The target is the protein component of ribonuclease P from a member of the Patescibacteria group. Ribonuclease P is the enzyme that trims the leading end of precursor transfer RNAs.

Target sequence: MLSAKHRLRHEKDIKALFAEGKGVFDAVCGLKYRKNGLSDSRFAVVVGTKVSKSAVDRNKVRRRIRSVLEARMDAIKPGYDVAFLVRPGAIKKDFKAIETAVVSSLTRAKLL

The binder is a nanobody, a single antibody domain, numbered here straight along its chain rather than by an antibody scheme.

Starting binder sequence: EVQLVESGGGLVQAGGSLRLSCVASGISLSDSFNAWYRQPPGNERDWVATIWVVYEFYADSVKGRFTVSRDNAKNTLYLQMNSLEPEDTATYYCWDSRAKIWGQGTLVTVSS

In silico complex, binder last:
Amino acid sequence: MLSAKHRLRHEKDIKALFAEGKGVFDAVCGLKYRKNGLSDSRFAVVVGTKVSKSAVDRNKVRRRIRSVLEARMDAIKPGYDVAFLVRPGAIKKDFKAIETAVVSSLTRAKLL
Amino acid sequence: EVQLVESGGGLVQAGGSLRLSCVASGISLSDSFNAWYRQPPGNERDWVATIWVVYEFYADSVKGRFTVSRDNAKNTLYLQMNSLEPEDTATYYCWDSRAKIWGQGTLVTVSS
């Protein structure tokens, strides 16, 4: 579970990523990010119902992505708002594939 | 060699509809973040909508009236604009995140 200071929760702040943010993507997720002017980076993991109708499956992939972020929080560049948008195919991926994609996306965004 | 070309702009009465198109060449729009922005006369460029995979996001000012879509087979991004208001008068630009390019824009004028 991400601590509260690392949670990007407000719709206004998430929408700002699409108005002003940069993006990268791969086979598992798309990443939108921008500087936030805060001391900490904040993360949202978005899994739409079009990705899976199963709330259990959607929550599972959210937990997996959050676990990858938690394990690397000290190495992730601070001061960014970041949203992960999960692809339909990501539900079927194992944890290692999800981890590799999250790390790759953060690296290509120069946040790792 | 890489281009985005917008079309479909013009003069329309308030309450009317227009459909803008943005045809990409030299790149594929599939799997990219694509967006529409608009620049009202004498004002800054404003975000309108973003599409990625199954996700669509809209500025509050257009939500419920505009719809972004993409036809990957035609390599074309669309913006369907309904219930147009004079405040929608602007040059509309499409954006592709992978190539990091803008189109040249298409002018929409909404008269009362």

The site poses a mixed chemical problem. Greasy residues (Phe18, Phe25, Leu85) lie among basic ones (Lys15, Lys32, Lys50, Arg87), so a binder must cover the first without mishandling the second. At the start, the binder's Phe33 and Trp52 lay over Phe25, Gly30 and Leu85 of the target, while its Asp31 and Asp60 formed salt bridges with target Arg87 and Lys15. The side chain of binder Tyr55 hydrogen-bonded to the target's backbone. All structures and binding outcomes below come from computed models, so each effect is a prediction, not a measurement.

Each variant is compared with the reference, the best design so far.

## Variant 1: positions 32, 55, 57 and 97

The changes were serine 32 to leucine, tyrosine 55 to valine, phenylalanine 57 to methionine and serine 97 to proline. Ser32 and Ser97 only grazed target Phe25. Tyr55 hydrogen-bonded to the backbone of target Val46, Gly48 and Val86 and packed against Val46, Leu85 and Val86; Phe57 covered Phe18 and Leu85.

According to the prediction, this variant bound the target far worse than the reference, which stayed unchanged. The model could not place the binder dependably, so there are no new contacts to read. Valine cannot form tyrosine's side-chain hydrogen bonds, a plausible contributor, but the four changes were not separated.

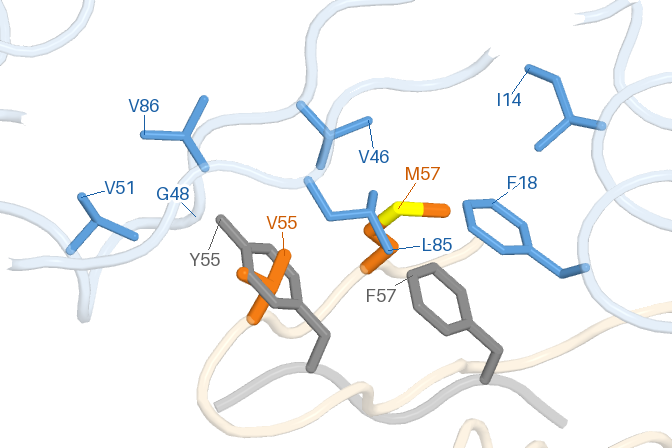
Tyrosine 55 to valine and phenylalanine 57 to methionine, with old side chains gray, new ones orange, and target residues including Phe18, Val46 and Leu85 blue. Throughout, dashed lines are the polar contacts of just the one model drawn; the text follows the consensus of the predictions, so the two can differ.

## Variant 2: positions 32, 33, 54 and 58

Here serine 32 became valine, phenylalanine 33 tyrosine, valine 54 isoleucine and tyrosine 58 glutamine. Phe33 packed against target Phe25, Gly30, Lys32 and Leu85, and Val54 against Lys50. Ser32 and Tyr58 had only marginal contact, with Phe25 and Lys15.

Quick pass on the four together: predicted to hurt binding badly. The reference was kept. Again the modelled placement was too uncertain to interpret, and nothing shows which change mattered.

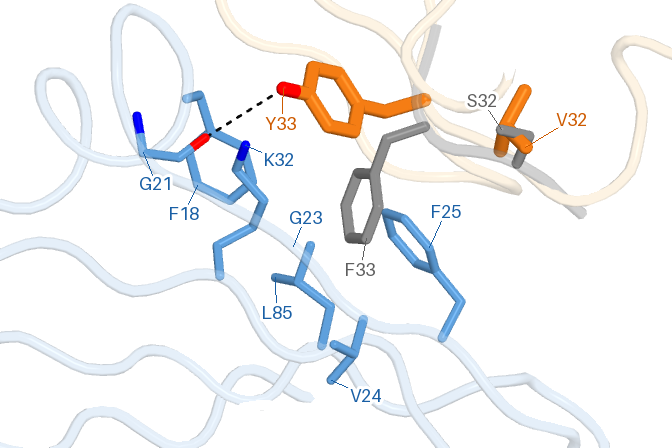
Phenylalanine 33 to tyrosine and serine 32 to valine, near target Phe25, Lys32 and Leu85.

## Variant 3: aspartate 31 to asparagine

Asp31 sits in the first binding loop, where it formed a salt bridge with target Arg87.

Consider the swap from charged to neutral. Relative to the reference, the predicted affinity was neither clearly raised nor lowered, and aspartate stayed. Asn31 hydrogen-bonded to Arg87 and packed against Phe25. Keeping a polar partner for the arginine probably made up for the missing charge.

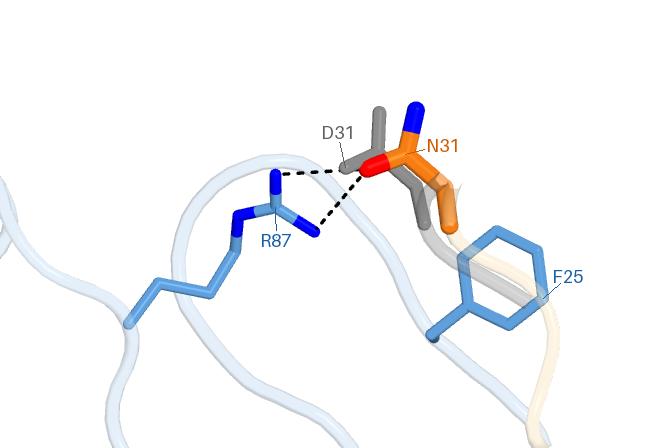
Aspartate 31 to asparagine, with target Phe25 and Arg87.

## Variant 4: serine 32 to isoleucine

Ser32, next along the same loop, made only slight contact with target Phe25.

The isoleucine variant was predicted to leave this binder less able to bind the target, so serine remained. Yet Ile32 packed more fully against Phe25, and Thr50 gained a hydrogen bond to the backbone of Phe18. The contacts do not explain the decline; they show that added greasy contact is no guarantee of a gain.

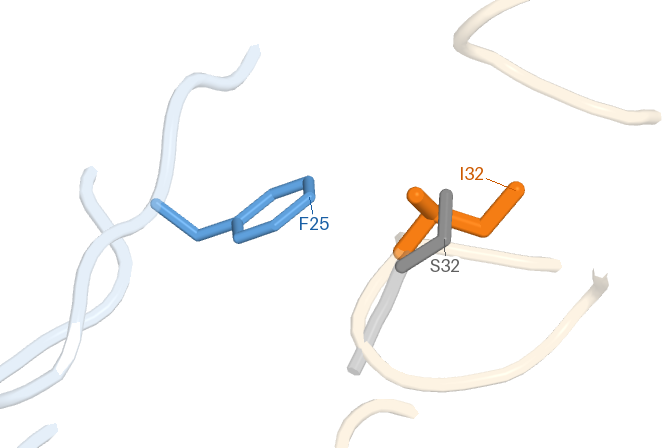
Serine 32 to isoleucine, beside target Phe25.

## Variant 5: tryptophan 52 to glutamate

Trp52, in the second binding loop, spread over target Phe25, Cys29, Gly30, Leu85 and Arg87.

Standing against the reference, the glutamate variant was predicted to underperform it, and tryptophan was retained. Glu52 made a salt bridge with Arg87 but otherwise packed only against Leu85. Nearby, Phe33 reached Leu31 and Val53 reached Arg87, while Thr50 lost its packing on Phe18. The likely reason is that one salt bridge did not repay the loss of a broad aromatic surface.

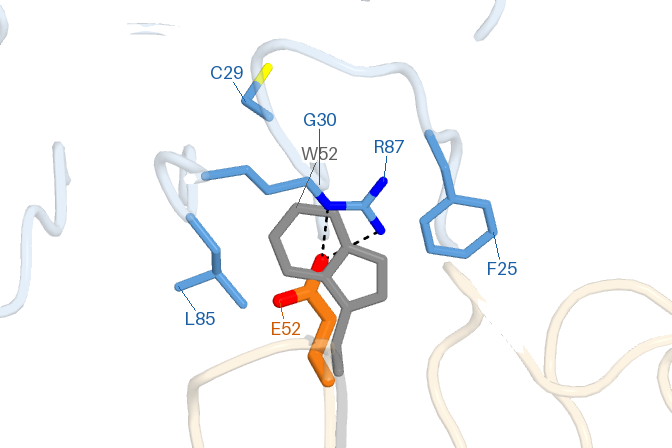
Tryptophan 52 to glutamate, with target Phe25, Gly30, Leu85 and Arg87.

## Variant 6: serine 97 to aspartate

Ser97, in the third binding loop, just brushed target Phe25.

According to the prediction, the aspartate variant bound the target better than the reference. It became the new reference, carrying Asp97 forward. The new side chain hydrogen-bonded to the backbone of target Gly23. That added polar contact, with a negative charge placed near lysines, probably accounts for the gain.

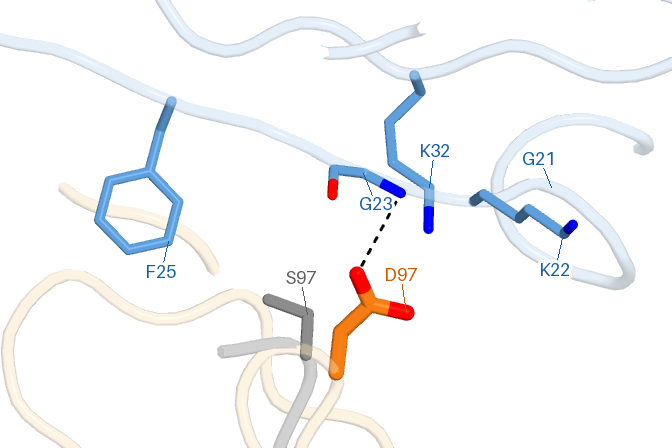
Serine 97 to aspartate, with target Lys22, Gly23, Phe25 and Lys32.

## Variant 7: phenylalanine 33 to threonine

In the reference, Phe33 packed against target Gly23, Phe25, Gly30, Lys32 and Leu85.

Quick pass on threonine at 33: predicted to hurt binding severely. Phe33 stayed. Thr33 kept only faint contact with Phe25, and the disturbance spread: Tyr37 lost its hydrogen bond to the backbone of Phe18, Asp97 lost its bond to Gly23, and Arg98 came away from Phe25. Threonine is probably too small and too polar to replace the aromatic ring.

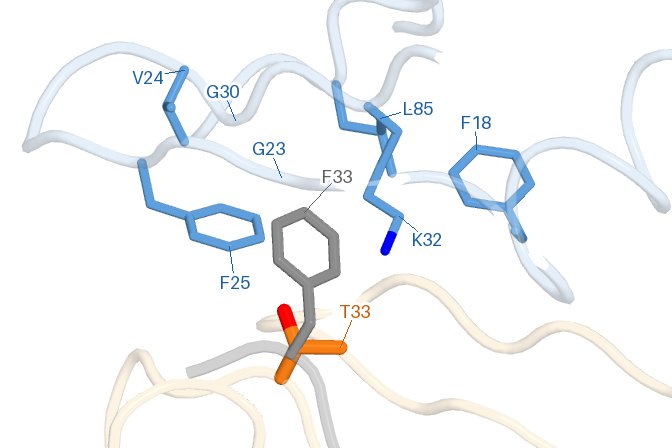
Phenylalanine 33 to threonine, among target Phe25, Lys32 and Leu85.

## Variant 8: phenylalanine 57 to lysine

Phe57 lay against target Phe18 and Leu85.

Consider lysine there instead. Relative to the reference, the predicted affinity was about level, and phenylalanine was kept. Lys57 still packed on Phe18 and formed a salt bridge with target Glu11, while the contact with Leu85 went. Thr50 gained a hydrogen bond to the backbone of Phe18, and Tyr37 lost one there. The new charge pair probably offset the lost greasy contact.

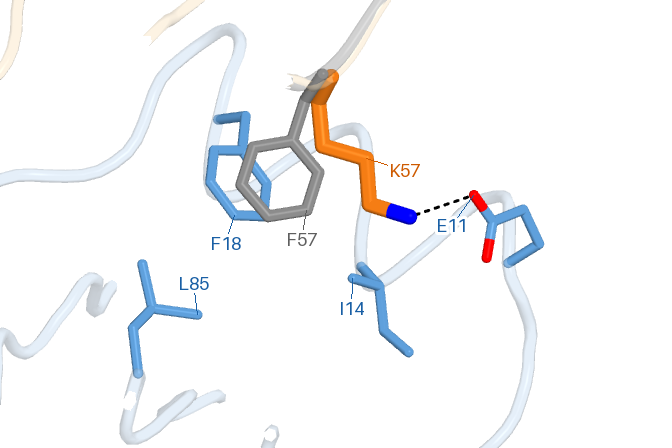
Phenylalanine 57 to lysine, with target Glu11, Phe18 and Leu85.

## Variant 9: positions 32, 33, 52 and 58

Serine 32 became tryptophan, phenylalanine 33 glutamate, tryptophan 52 valine and tyrosine 58 glutamine. Phe33 and Trp52 held their broad contacts around target Phe25, Gly30 and Leu85; Ser32 and Tyr58 made only marginal ones.

This variant was thought, on the modelled evidence, to leave the binder less able to bind the target, and the reference stood. Trp32 packed on Val24, Phe25, Gly30 and Leu85, and Glu33 paired with Lys32. Val52 touched only Phe18 and Leu85, and the backbone of Gln58 hydrogen-bonded to Lys15. Asp97 lost its bond to Gly23. Moving the aromatic bulk to position 32 apparently did not compensate for its loss at 33 and 52, though the separate effects are unknown.

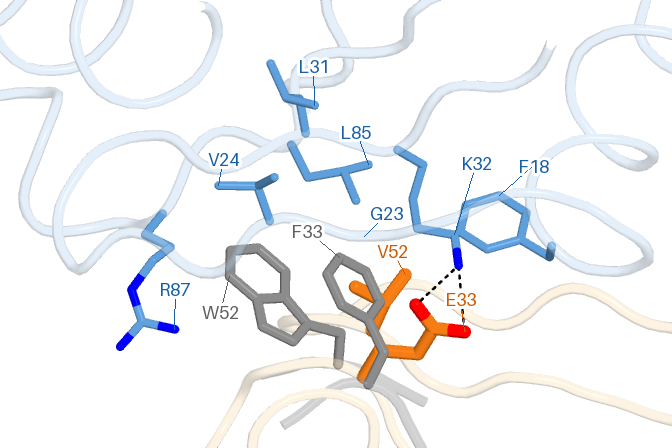
Phenylalanine 33 to glutamate and tryptophan 52 to valine, with target Lys32, Leu85 and Arg87.

## Variant 10: threonine 50 to arginine

Thr50 packed against target Phe18.

Standing against the reference, the arginine variant was predicted to underperform it by a wide margin, and threonine stayed. No trustworthy placement emerged, so the new contacts are unknown. A long, positively charged side chain may simply suit this spot beside Phe18 poorly.

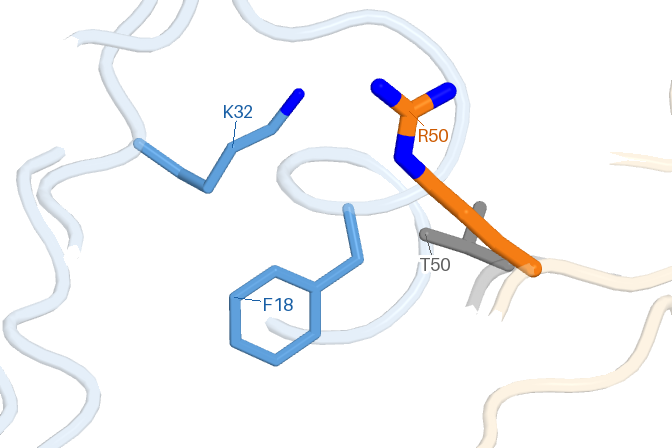
Threonine 50 to arginine, with target Phe18 and Lys32.

## Variant 11: positions 31, 32, 50 and 55

The changes were aspartate 31 to glutamate, serine 32 to arginine, threonine 50 to serine and tyrosine 55 to aspartate. Asp31 packed on target Phe25 and paired with Arg87; Ser32 grazed Phe25; Thr50 packed on Phe18. Tyr55 kept its backbone hydrogen bonds and its packing around Leu85.

According to the prediction, this variant bound the target far worse than the reference, which was retained. Glu31 still paired with Arg87, but Arg32 and Ser50 had no lasting contact and Asp55 only skimmed Gly48. The loss of Tyr55's contacts is the most visible damage, though the combination cannot prove it was the cause.

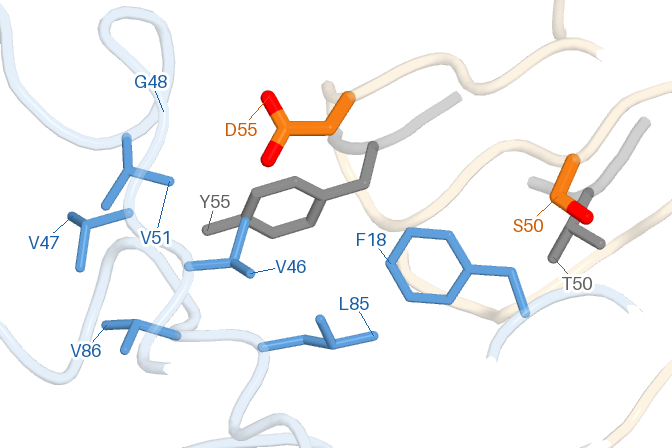
Tyrosine 55 to aspartate and threonine 50 to serine, with target Phe18, Val46, Gly48 and Leu85.

## Variant 12: serine 32 to aspartate

Ser32 still made only slight contact with target Phe25.

Quick pass on aspartate at 32: predicted to help binding. Asp32 was carried forward, alongside Asp97. Its direct contact was as slight as serine's, so the contacts do not explain the gain. A negative charge facing a lysine-rich surface may help at longer range.

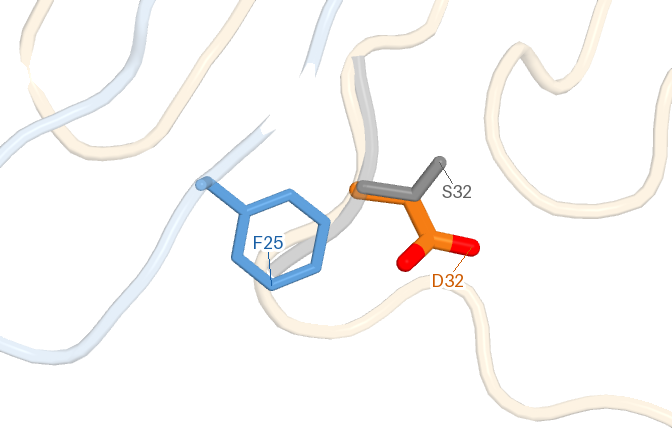
Serine 32 to aspartate, beside target Phe25.

## Variant 13: positions 28, 30, 34 and 52

Serine 28 became asparagine, serine 30 alanine, asparagine 34 leucine and tryptophan 52 phenylalanine. Only Trp52 touched the target steadily, at Phe25, Cys29, Gly30, Leu85 and Arg87.

Consider the set as a whole. Relative to the reference, the predicted affinity was raised, and all four changes were carried forward. Phe52 kept every one of those contacts except Cys29; Phe33 gained Leu31 and Val53 gained Arg87. The smaller aromatic ring evidently still covered the greasy patch, but the credit cannot be divided among the four.

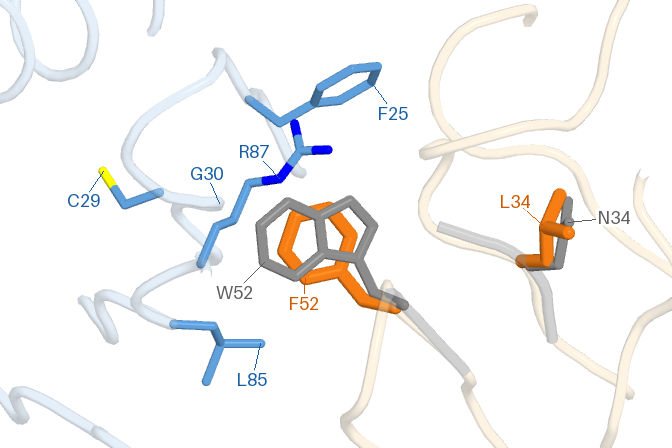
Tryptophan 52 to phenylalanine and asparagine 34 to leucine, with target Phe25, Gly30, Leu85 and Arg87.

## Variant 14: positions 28, 30, 32 and 97

Asparagine 28 became threonine, alanine 30 lysine, aspartate 32 serine and aspartate 97 serine. Positions 28 and 30 had no steady contact. Asp32 packed on target Phe25, and Asp97 held the backbone of Gly23 and a salt bridge with Lys32.

This variant was predicted to leave the binder less able to bind the target, so the reference kept both aspartates. Ser32 still packed on Phe25, but Ser97 merely grazed it. Losing negative charge opposite target lysines is a likely factor, though the changes were not tested apart.

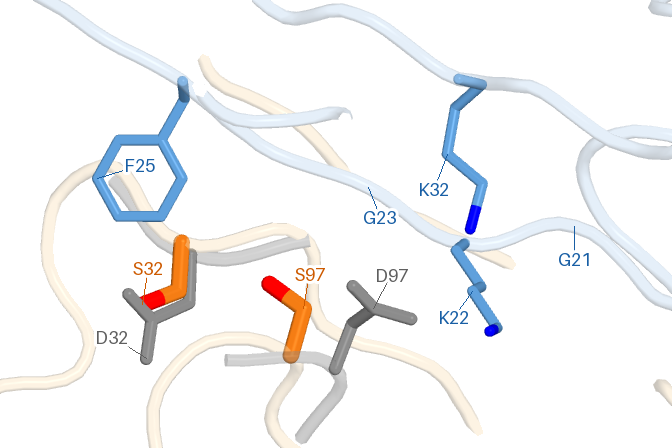
Aspartate 97 to serine and aspartate 32 to serine, with target Gly23, Phe25 and Lys32.

## Variant 15: phenylalanine 52 to leucine

Phe52 packed against target Phe25, Gly30, Leu85 and Arg87.

Standing against the reference, the leucine variant was predicted to underperform it by far, and phenylalanine stayed. Leu52 touched only Leu85, while Asp31 lost its packing on Phe25 and Phe33 its contact with Gly23. Leucine is greasy but lacks a flat aromatic ring, which seems to matter here.

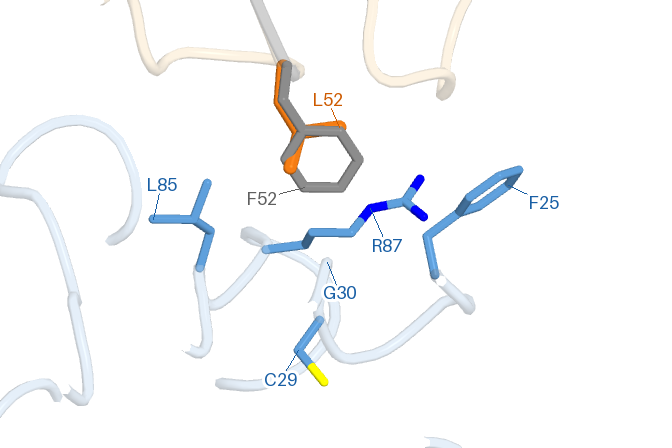
Phenylalanine 52 to leucine, with target Phe25, Gly30, Leu85 and Arg87.

## Variant 16: phenylalanine 52 to alanine

The same Phe52 contacts were at stake.

According to the prediction, the alanine variant bound the target far worse than the reference, and Phe52 was kept. Ala52 had little more than a touch of Leu85. Phe33 gained packing on Phe25, but this did not make up the deficit. Alanine is probably too small to cover the patch.

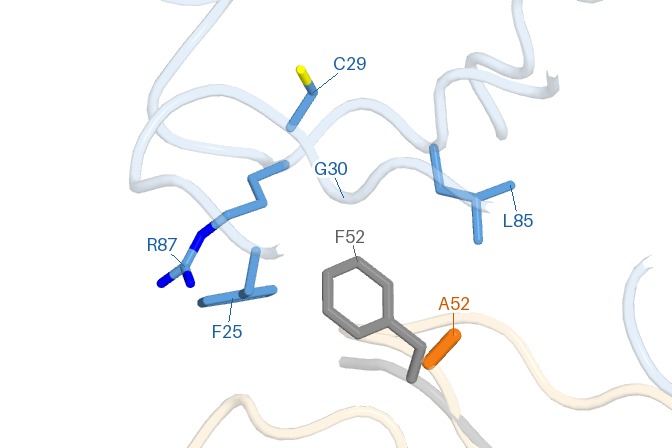
Phenylalanine 52 to alanine, with target Phe25, Gly30, Leu85 and Arg87.

## The final design

The best design overall was variant 13, which combined aspartate at 32 and 97 with asparagine 28, alanine 30, leucine 34 and phenylalanine 52. It was predicted to bind far better than the start.

Final binder sequence: EVQLVESGGGLVQAGGSLRLSCVASGINLADDFLAWYRQPPGNERDWVATIFVVYEFYADSVKGRFTVSRDNAKNTLYLQMNSLEPEDTATYYCWDDRAKIWGQGTLVTVSS

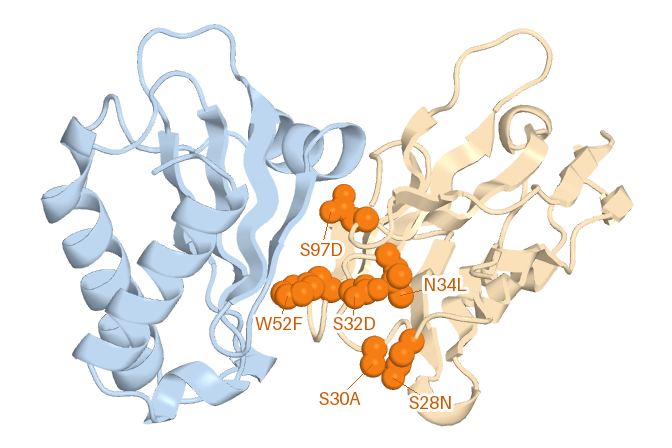
The whole final complex, with the target pale blue, the binder pale orange, and the side chains that differ from the start shown as orange spheres.

## What this target wants from a binder

The predictions favor aromatic side chains at binder positions 33 and 52, over the target's Phe25, Gly30 and Leu85. At 52, tryptophan and phenylalanine both served, while glutamate, leucine and alanine each fell short on their own. At 33, threonine alone was very costly; tyrosine and glutamate were seen only within losing combinations.

They also favor acidic side chains facing the basic surface. Aspartate helped at 97, where it could hold Gly23 and Lys32, and at 32, for reasons the contacts leave unclear. Isoleucine at 32 was unfavorable. At 31, aspartate or asparagine could serve Arg87.

Position 50 is best kept small, since arginine there was predicted to be very harmful. Tyr55 looks worth keeping for its backbone hydrogen bonds, but its replacements were tested only alongside other changes. Position 57 is more forgiving: phenylalanine and lysine came out about level.

What to avoid, on these predictions, is giving up aromatic cover for a single salt bridge, or assuming that more greasy contact always helps.